The target is a MerR family DNA-binding transcriptional regulator from Lactobacillus delbrueckii.

Target sequence: MNEELIKTGDFAKMCAVTKKALYVYEAKGLLKPAVVKDNGYRYYRLEQVDQVATIRHWAAACRRLGTFSP

Starting nanobody, numbered sequentially along the chain: QVQLVESGGGSVQAGGSLRLSCAASGYISSRSSFAWFRQAPGKGDERVAVIFISVGETNYADSVKGRFTISQDNAKNTVYLQMNSLKPEDTALYYCASLQLISISSAQINWGQGTQVTVSS

The two are predicted to dock like this:
């Protein structure tokens, strides 16, 4: 396996988020998996950890403002 | 420290277009993200668009999808919001914000002062 590709479950653990959070990010267009294989399994690259962190910091900032949208 | 100055606001009739600019002073790293927010009277703030600088990916609130486009001009250190097919409900103070990721657990967020957009029917 290329070390750049990480299964959804392992990637979620690395980012300290749930798999559900990653699915929500994908559904909202905030973060897409690097690869979706023919069997439907999703893989992420290590560099995408920064994107998850950025999304989380934006969400925290939005909560402080009292916004109703993520 | 980054400072953000918005411009391009004004009054326009419904169906019209405006282009907002967010000029950043200071260093903007590839790990940065910019967002446009709006605040209408009597409503909470809404994040209407976000761009992730390193990957160029964008995201929009459902209320503006297909009508608004966030973009960047690296040569001018400027982020734009193109607003088309404007509606009276788009009337708000629009402001930009930058998020600079320092580490997974630490980020610096800078806020602009805003530019007023008024859409009349």

Every structure and binding outcome here is a prediction, with no measurement behind it.

## Round 1: N59S

Problem: Does predicted binding go down after the replacement N59S in CDR2?

Solution: No, it stays level. Like asparagine, serine hydrogen-bonds to the backbone of target K28 and rests against target L30, so either small polar side chain seems to serve. The starting design remains the running best.

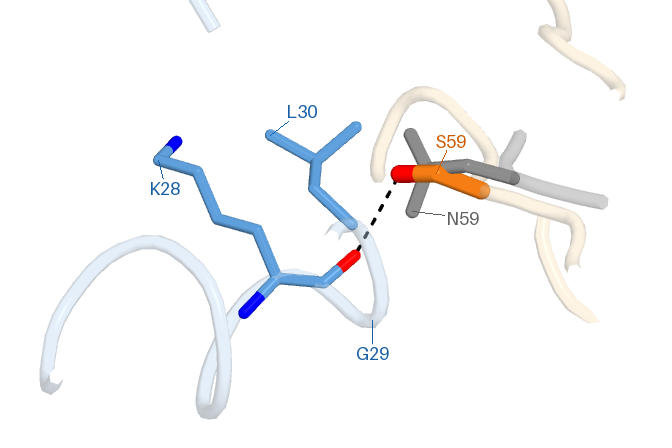
N59S beside target K28, G29 and L30, with the old side chain gray, the new one orange and target residues blue. Dashes in these pictures mark polar contacts in a single prediction; the discussion ignores those that don't recur across predictions.

## Round 2: S105N

Problem: Is the S105N version, altered in CDR3, a better predicted binder than the running best?

Solution: No, they are on par. Serine grazes target H57, and asparagine only grazes target R56 and H57. Binder F37 gains contact with target T67, without evident benefit. We keep serine.

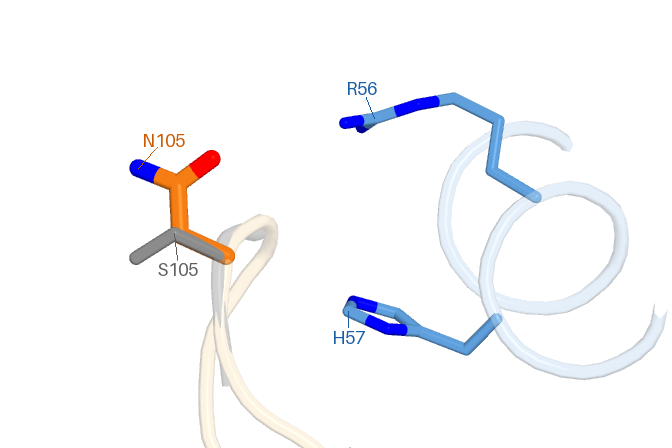
S105N with target R56 and H57.

## Round 3: I109T

Problem: How does predicted affinity change with I109T in CDR3?

Solution: It falls. Isoleucine brushes target H57 and A61, whereas the smaller, polar threonine makes no lasting contact. Binder R47 also leaves target C62, although binder E57 gains a hydrogen bond to target Q51. Even light nonpolar contact may matter here, and isoleucine stays.

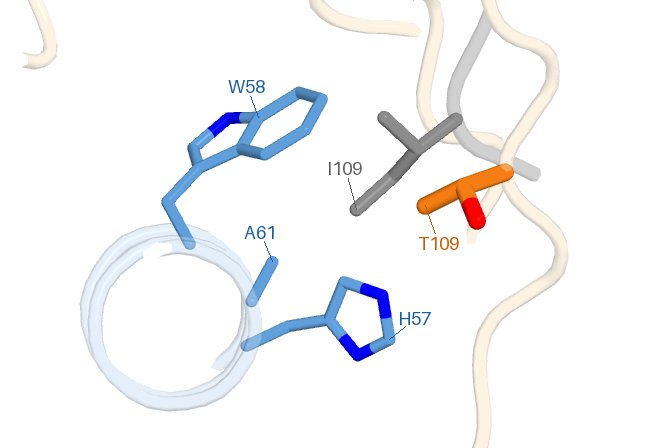
I109T with target H57, W58 and A61.

## Round 4: I104Y

Problem: After I104Y in CDR3, is binding predicted to weaken?

Solution: No, it strengthens instead. Isoleucine lies against target V49 and A53, and its backbone hydrogen-bonds to target H57. Tyrosine keeps all this and reaches target C15 and R56, packing against both and hydrogen-bonding to R56 and the C15 backbone. A long ring with a polar tip appears to suit this mixed surface. I104Y joins the running best.

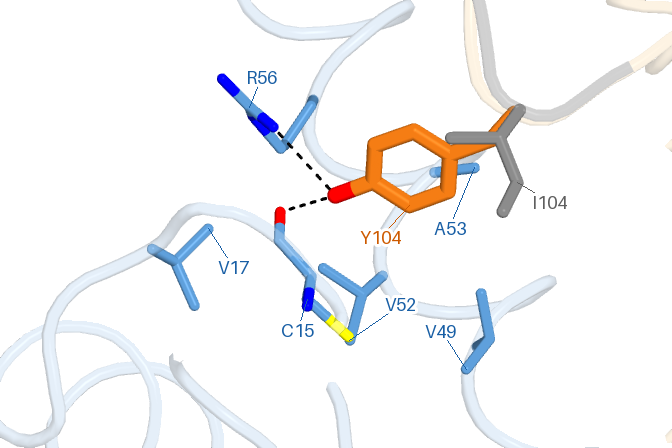
I104Y among target C15, V49, A53 and R56.

## Round 5: F34R

Problem: Does F34R in CDR1 give a better predicted binder than the running best?

Solution: No, the two are comparable. Phenylalanine and arginine each only skim target W58, which may explain why such different chemistry matters so little. We keep phenylalanine.

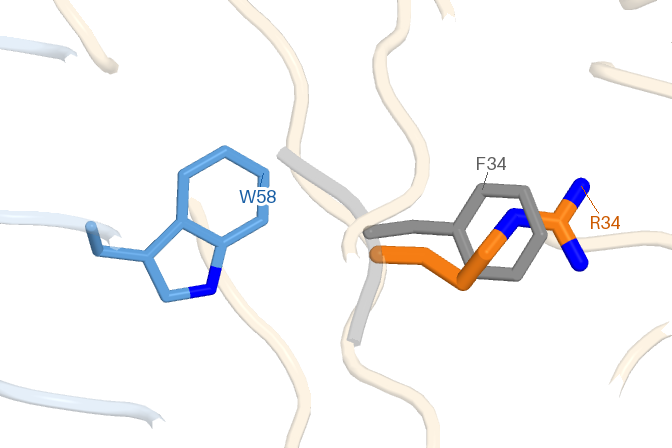
F34R near target W58.

## Round 6: R31H

Problem: What happens to predicted affinity with R31H in CDR1?

Solution: It rises. Arginine forms a salt bridge with target D50, yet histidine has no stable target contact. Meanwhile, binder S32 gains packing and a hydrogen bond with target T54, and binder V50 loses its packing on target W58. The loop may settle more favorably, but the contacts do not clearly explain the gain. R31H is carried forward.

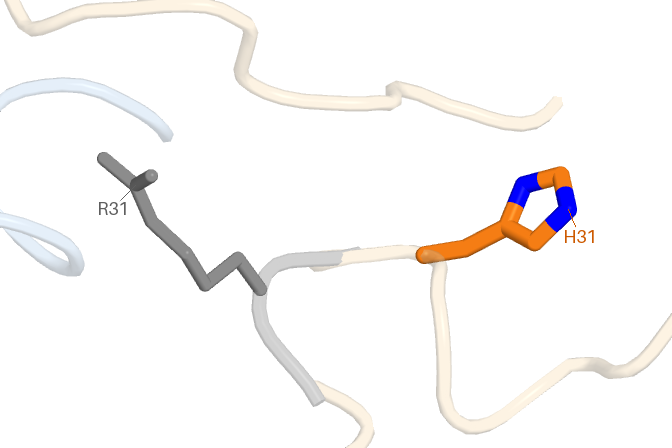
R31H, with the old binder laid onto the new pose and no target residue close enough to draw.

## Round 7: E57I

Problem: Does predicted binding drop after E57I in CDR2?

Solution: No, it goes up. Glutamate only brushes target G29 and K32, while isoleucine settles against target L30, a natural nonpolar partner. Binder V50 regains target W58, and binder F52 packs against target Q51. Binder V55 loses Q51, however, and binder S32 loses its hydrogen bond to target T54. With so much shifting, the cause is uncertain. The running best now carries R31H+E57I+I104Y.

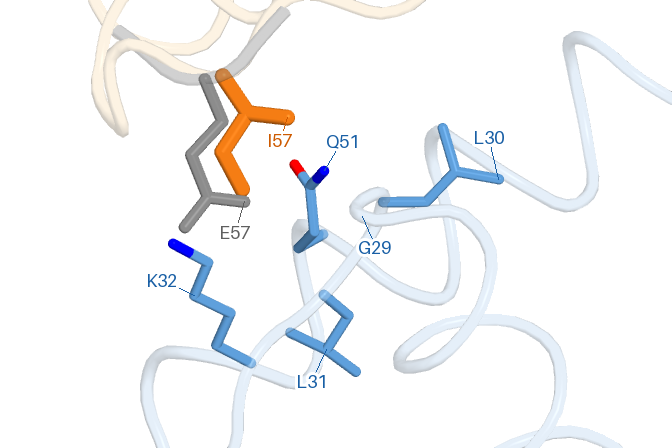
E57I beside target G29, L30 and K32.

## Round 8: F34W

Problem: Is the F34W version predicted to outperform the running best?

Solution: No, they are about equal. The larger ring still only skims target W58, suggesting that this CDR1 side chain contributes little to the interface. Phenylalanine stays.

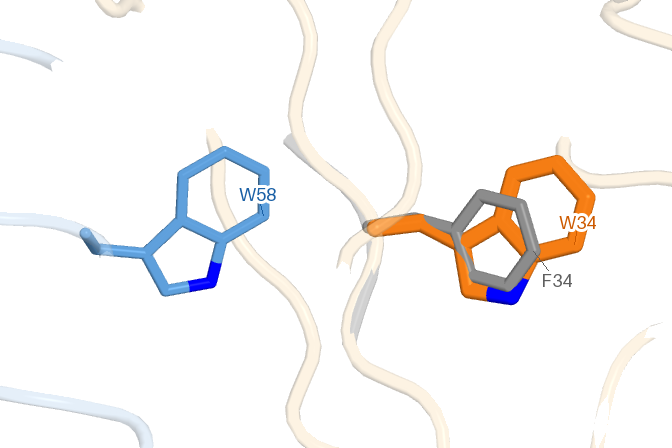
F34W near target W58.

## Round 9: I57T

Problem: How does predicted affinity respond to I57T in CDR2?

Solution: It holds steady. Threonine trades isoleucine's packing on target L30 for glancing contact with target G29 and L30, and binder F52 loses its packing on target Q51. The earlier gain may therefore owe more to removing the long, charged glutamate than to nonpolar packing. We retain isoleucine.

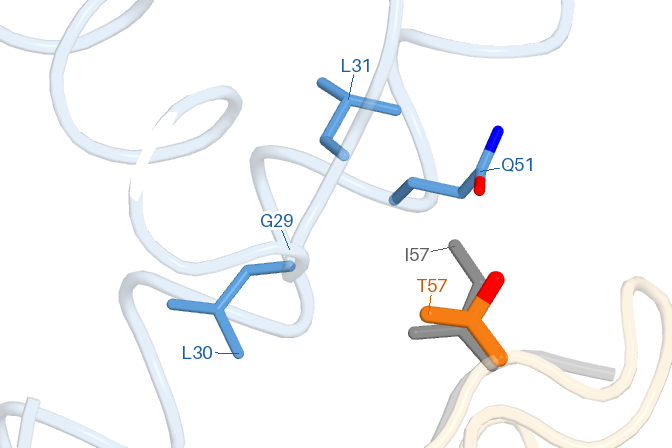
I57T beside target G29, L30 and Q51.

## Round 10: S98M

Problem: Does S98M in CDR3 lower predicted binding?

Solution: No, it stays level. Despite its length, methionine only grazes target W58, as serine does, so the extra bulk apparently finds nothing useful to grip. Serine stays.

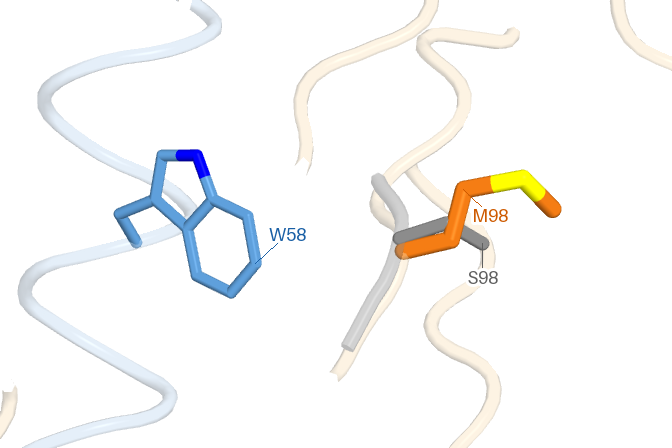
S98M near target W58.

## Round 11: L99M

Problem: Would L99M in CDR3 make a better predicted binder than the running best?

Solution: No, a poorer one. Methionine keeps leucine's contacts with target H57 and W58 and adds target T54. Elsewhere, binder R47 hydrogen-bonds to the target W58 backbone, and binder Y95 and W111 meet target R63 and A61, respectively. But binder F37 and R47 both leave target C62, and the binder S106 backbone loses its hydrogen bond to target H57. Leucine's compact, branched shape may seat the interface better, and we keep it.

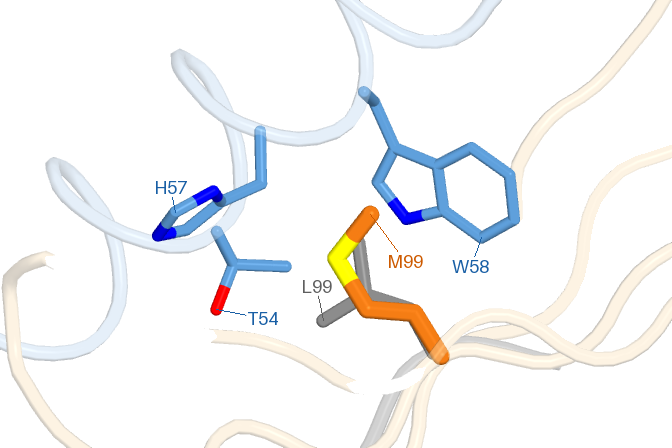
L99M against target T54, H57 and W58.

## Round 12: N59E

Problem: What does N59E in CDR2 do to predicted affinity?

Solution: It lowers it. Glutamate still lies against target L30 but loses the hydrogen bond to the target K28 backbone, and binder S106 loses its bond to target H57. Asparagine and serine can both donate a hydrogen bond, which charged glutamate cannot, plausibly explaining the difference. Asparagine stays.

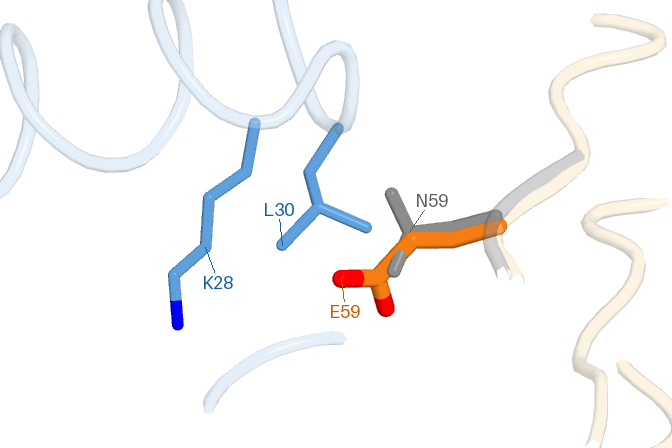
N59E beside target K28 and L30.

## Round 13: L99P

Problem: Is binding expected to go down after L99P in CDR3?

Solution: Yes, sharply. Leucine nestles against target H57 and W58, but with proline no reliable bound arrangement emerges. Proline's short ring and constrained backbone may disrupt both packing and loop shape. We keep leucine.

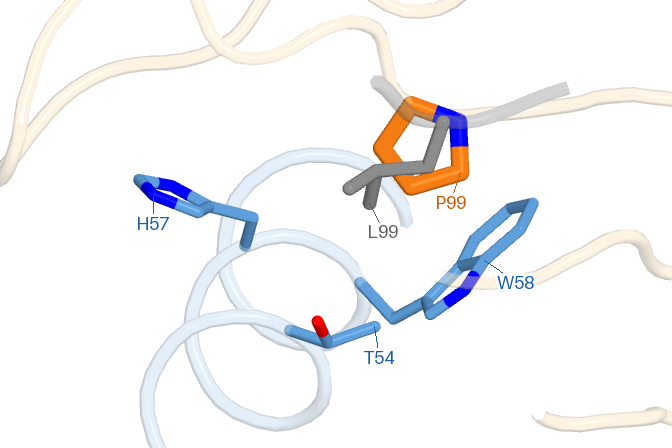
L99P with target T54, H57 and W58.

## Round 14: F52L

Problem: Is the F52L version, altered in CDR2, a better predicted binder than the running best?

Solution: No, it is far poorer. Phenylalanine spans target L30, Q51, T54, I55 and W58, while leucine only brushes the first three. Binder V55 regains target Q51, but the bond from binder S106 to target H57 disappears. This broad patch seems to need the ring's size and flat face, so phenylalanine stays.

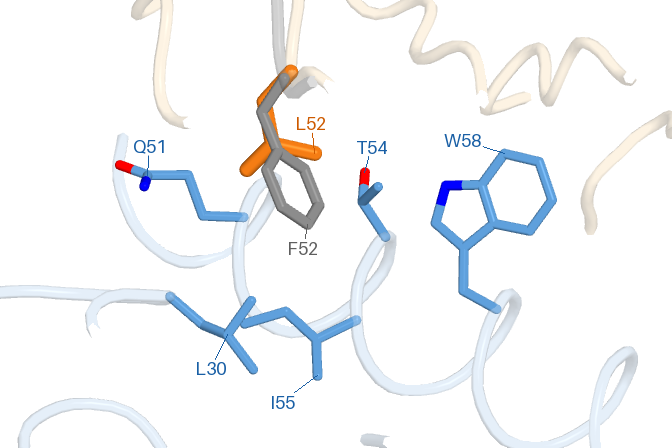
F52L among target L30, Q51, T54, I55 and W58.

## Round 15: L101T

Problem: Which way does predicted affinity move with L101T in CDR3?

Solution: It falls steeply. Leucine rests on target D50 and A53, whereas threonine only grazes target T54 and H57. Binder S32 recovers its hydrogen bond to target T54, but binder S106 loses its bond to target H57. Threonine is probably too short and polar to cover this stretch of helix. Leucine stays.

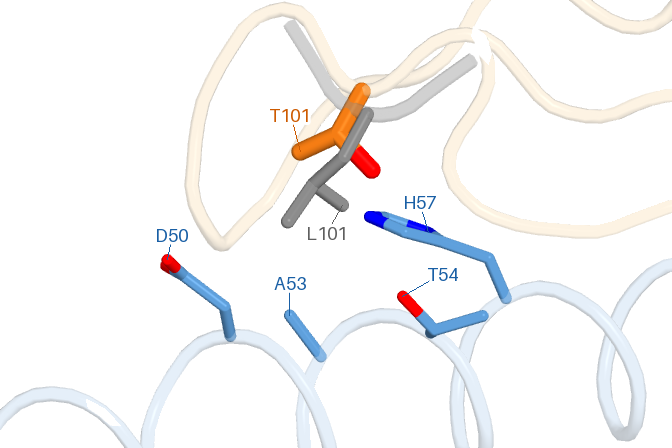
L101T with target D50, A53, T54 and H57.

## Round 16: L99Y

Problem: Does predicted binding decline after L99Y in CDR3?

Solution: Yes, greatly. Tyrosine yields no trustworthy bound structure, so we have no new contacts to compare. Its ring may be too bulky for leucine's place against target H57 and W58. Together with methionine and proline, this suggests a site that is particular about shape. We keep leucine.

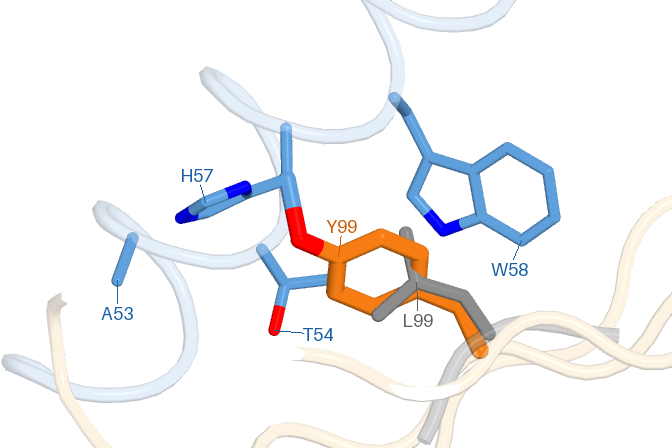
L99Y with target A53, T54, H57 and W58.

## What the target wants

The best design overall is R31H+E57I+I104Y. It is predicted to bind far better than the start, with moderate confidence in the modelled interface.

Final sequence: QVQLVESGGGSVQAGGSLRLSCAASGYISSHSSFAWFRQAPGKGDERVAVIFISVGITNYADSVKGRFTISQDNAKNTVYLQMNSLKPEDTALYYCASLQLISYSSAQINWGQGTQVTVSS

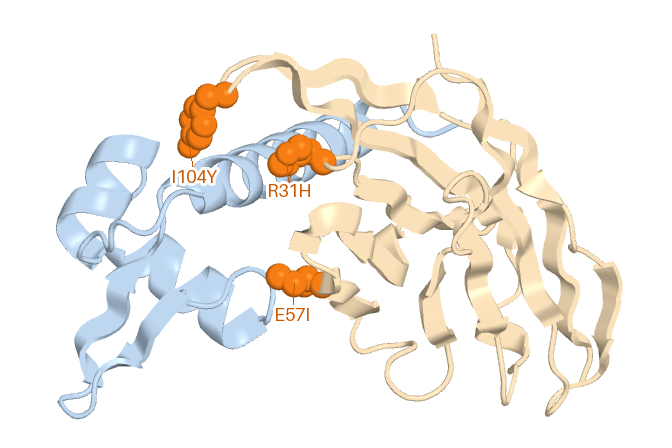
The final complex, with the target pale blue, the binder pale orange and side chains that differ from the start as orange spheres.

The predictions favor a largely nonpolar grip on the target helix around W58, which binder S33, A35, F37, V50, A97 and L99 surround. Binder framework residues F37, D45, R47 and W111 extend that grip over target C62 and L65.

Among the side chains tried, the favored binder residues are phenylalanine at 52, leucine at 99 and 101, isoleucine at 109, and tyrosine at 104 to reach target C15. Binder position 59 suits a small hydrogen-bond donor facing the target K28 backbone, position 57 an uncharged isoleucine or threonine, and position 31 histidine over arginine. Positions 34, 98 and 105 tolerate the replacements tested.

The predictions argue against shrinking binder residues 52, 101 or 109, reshaping L99, and placing glutamate at 57 or 59. They also favor preserving the hydrogen bond between the binder S106 backbone and target H57, whose loss accompanies several declines without being a proven cause.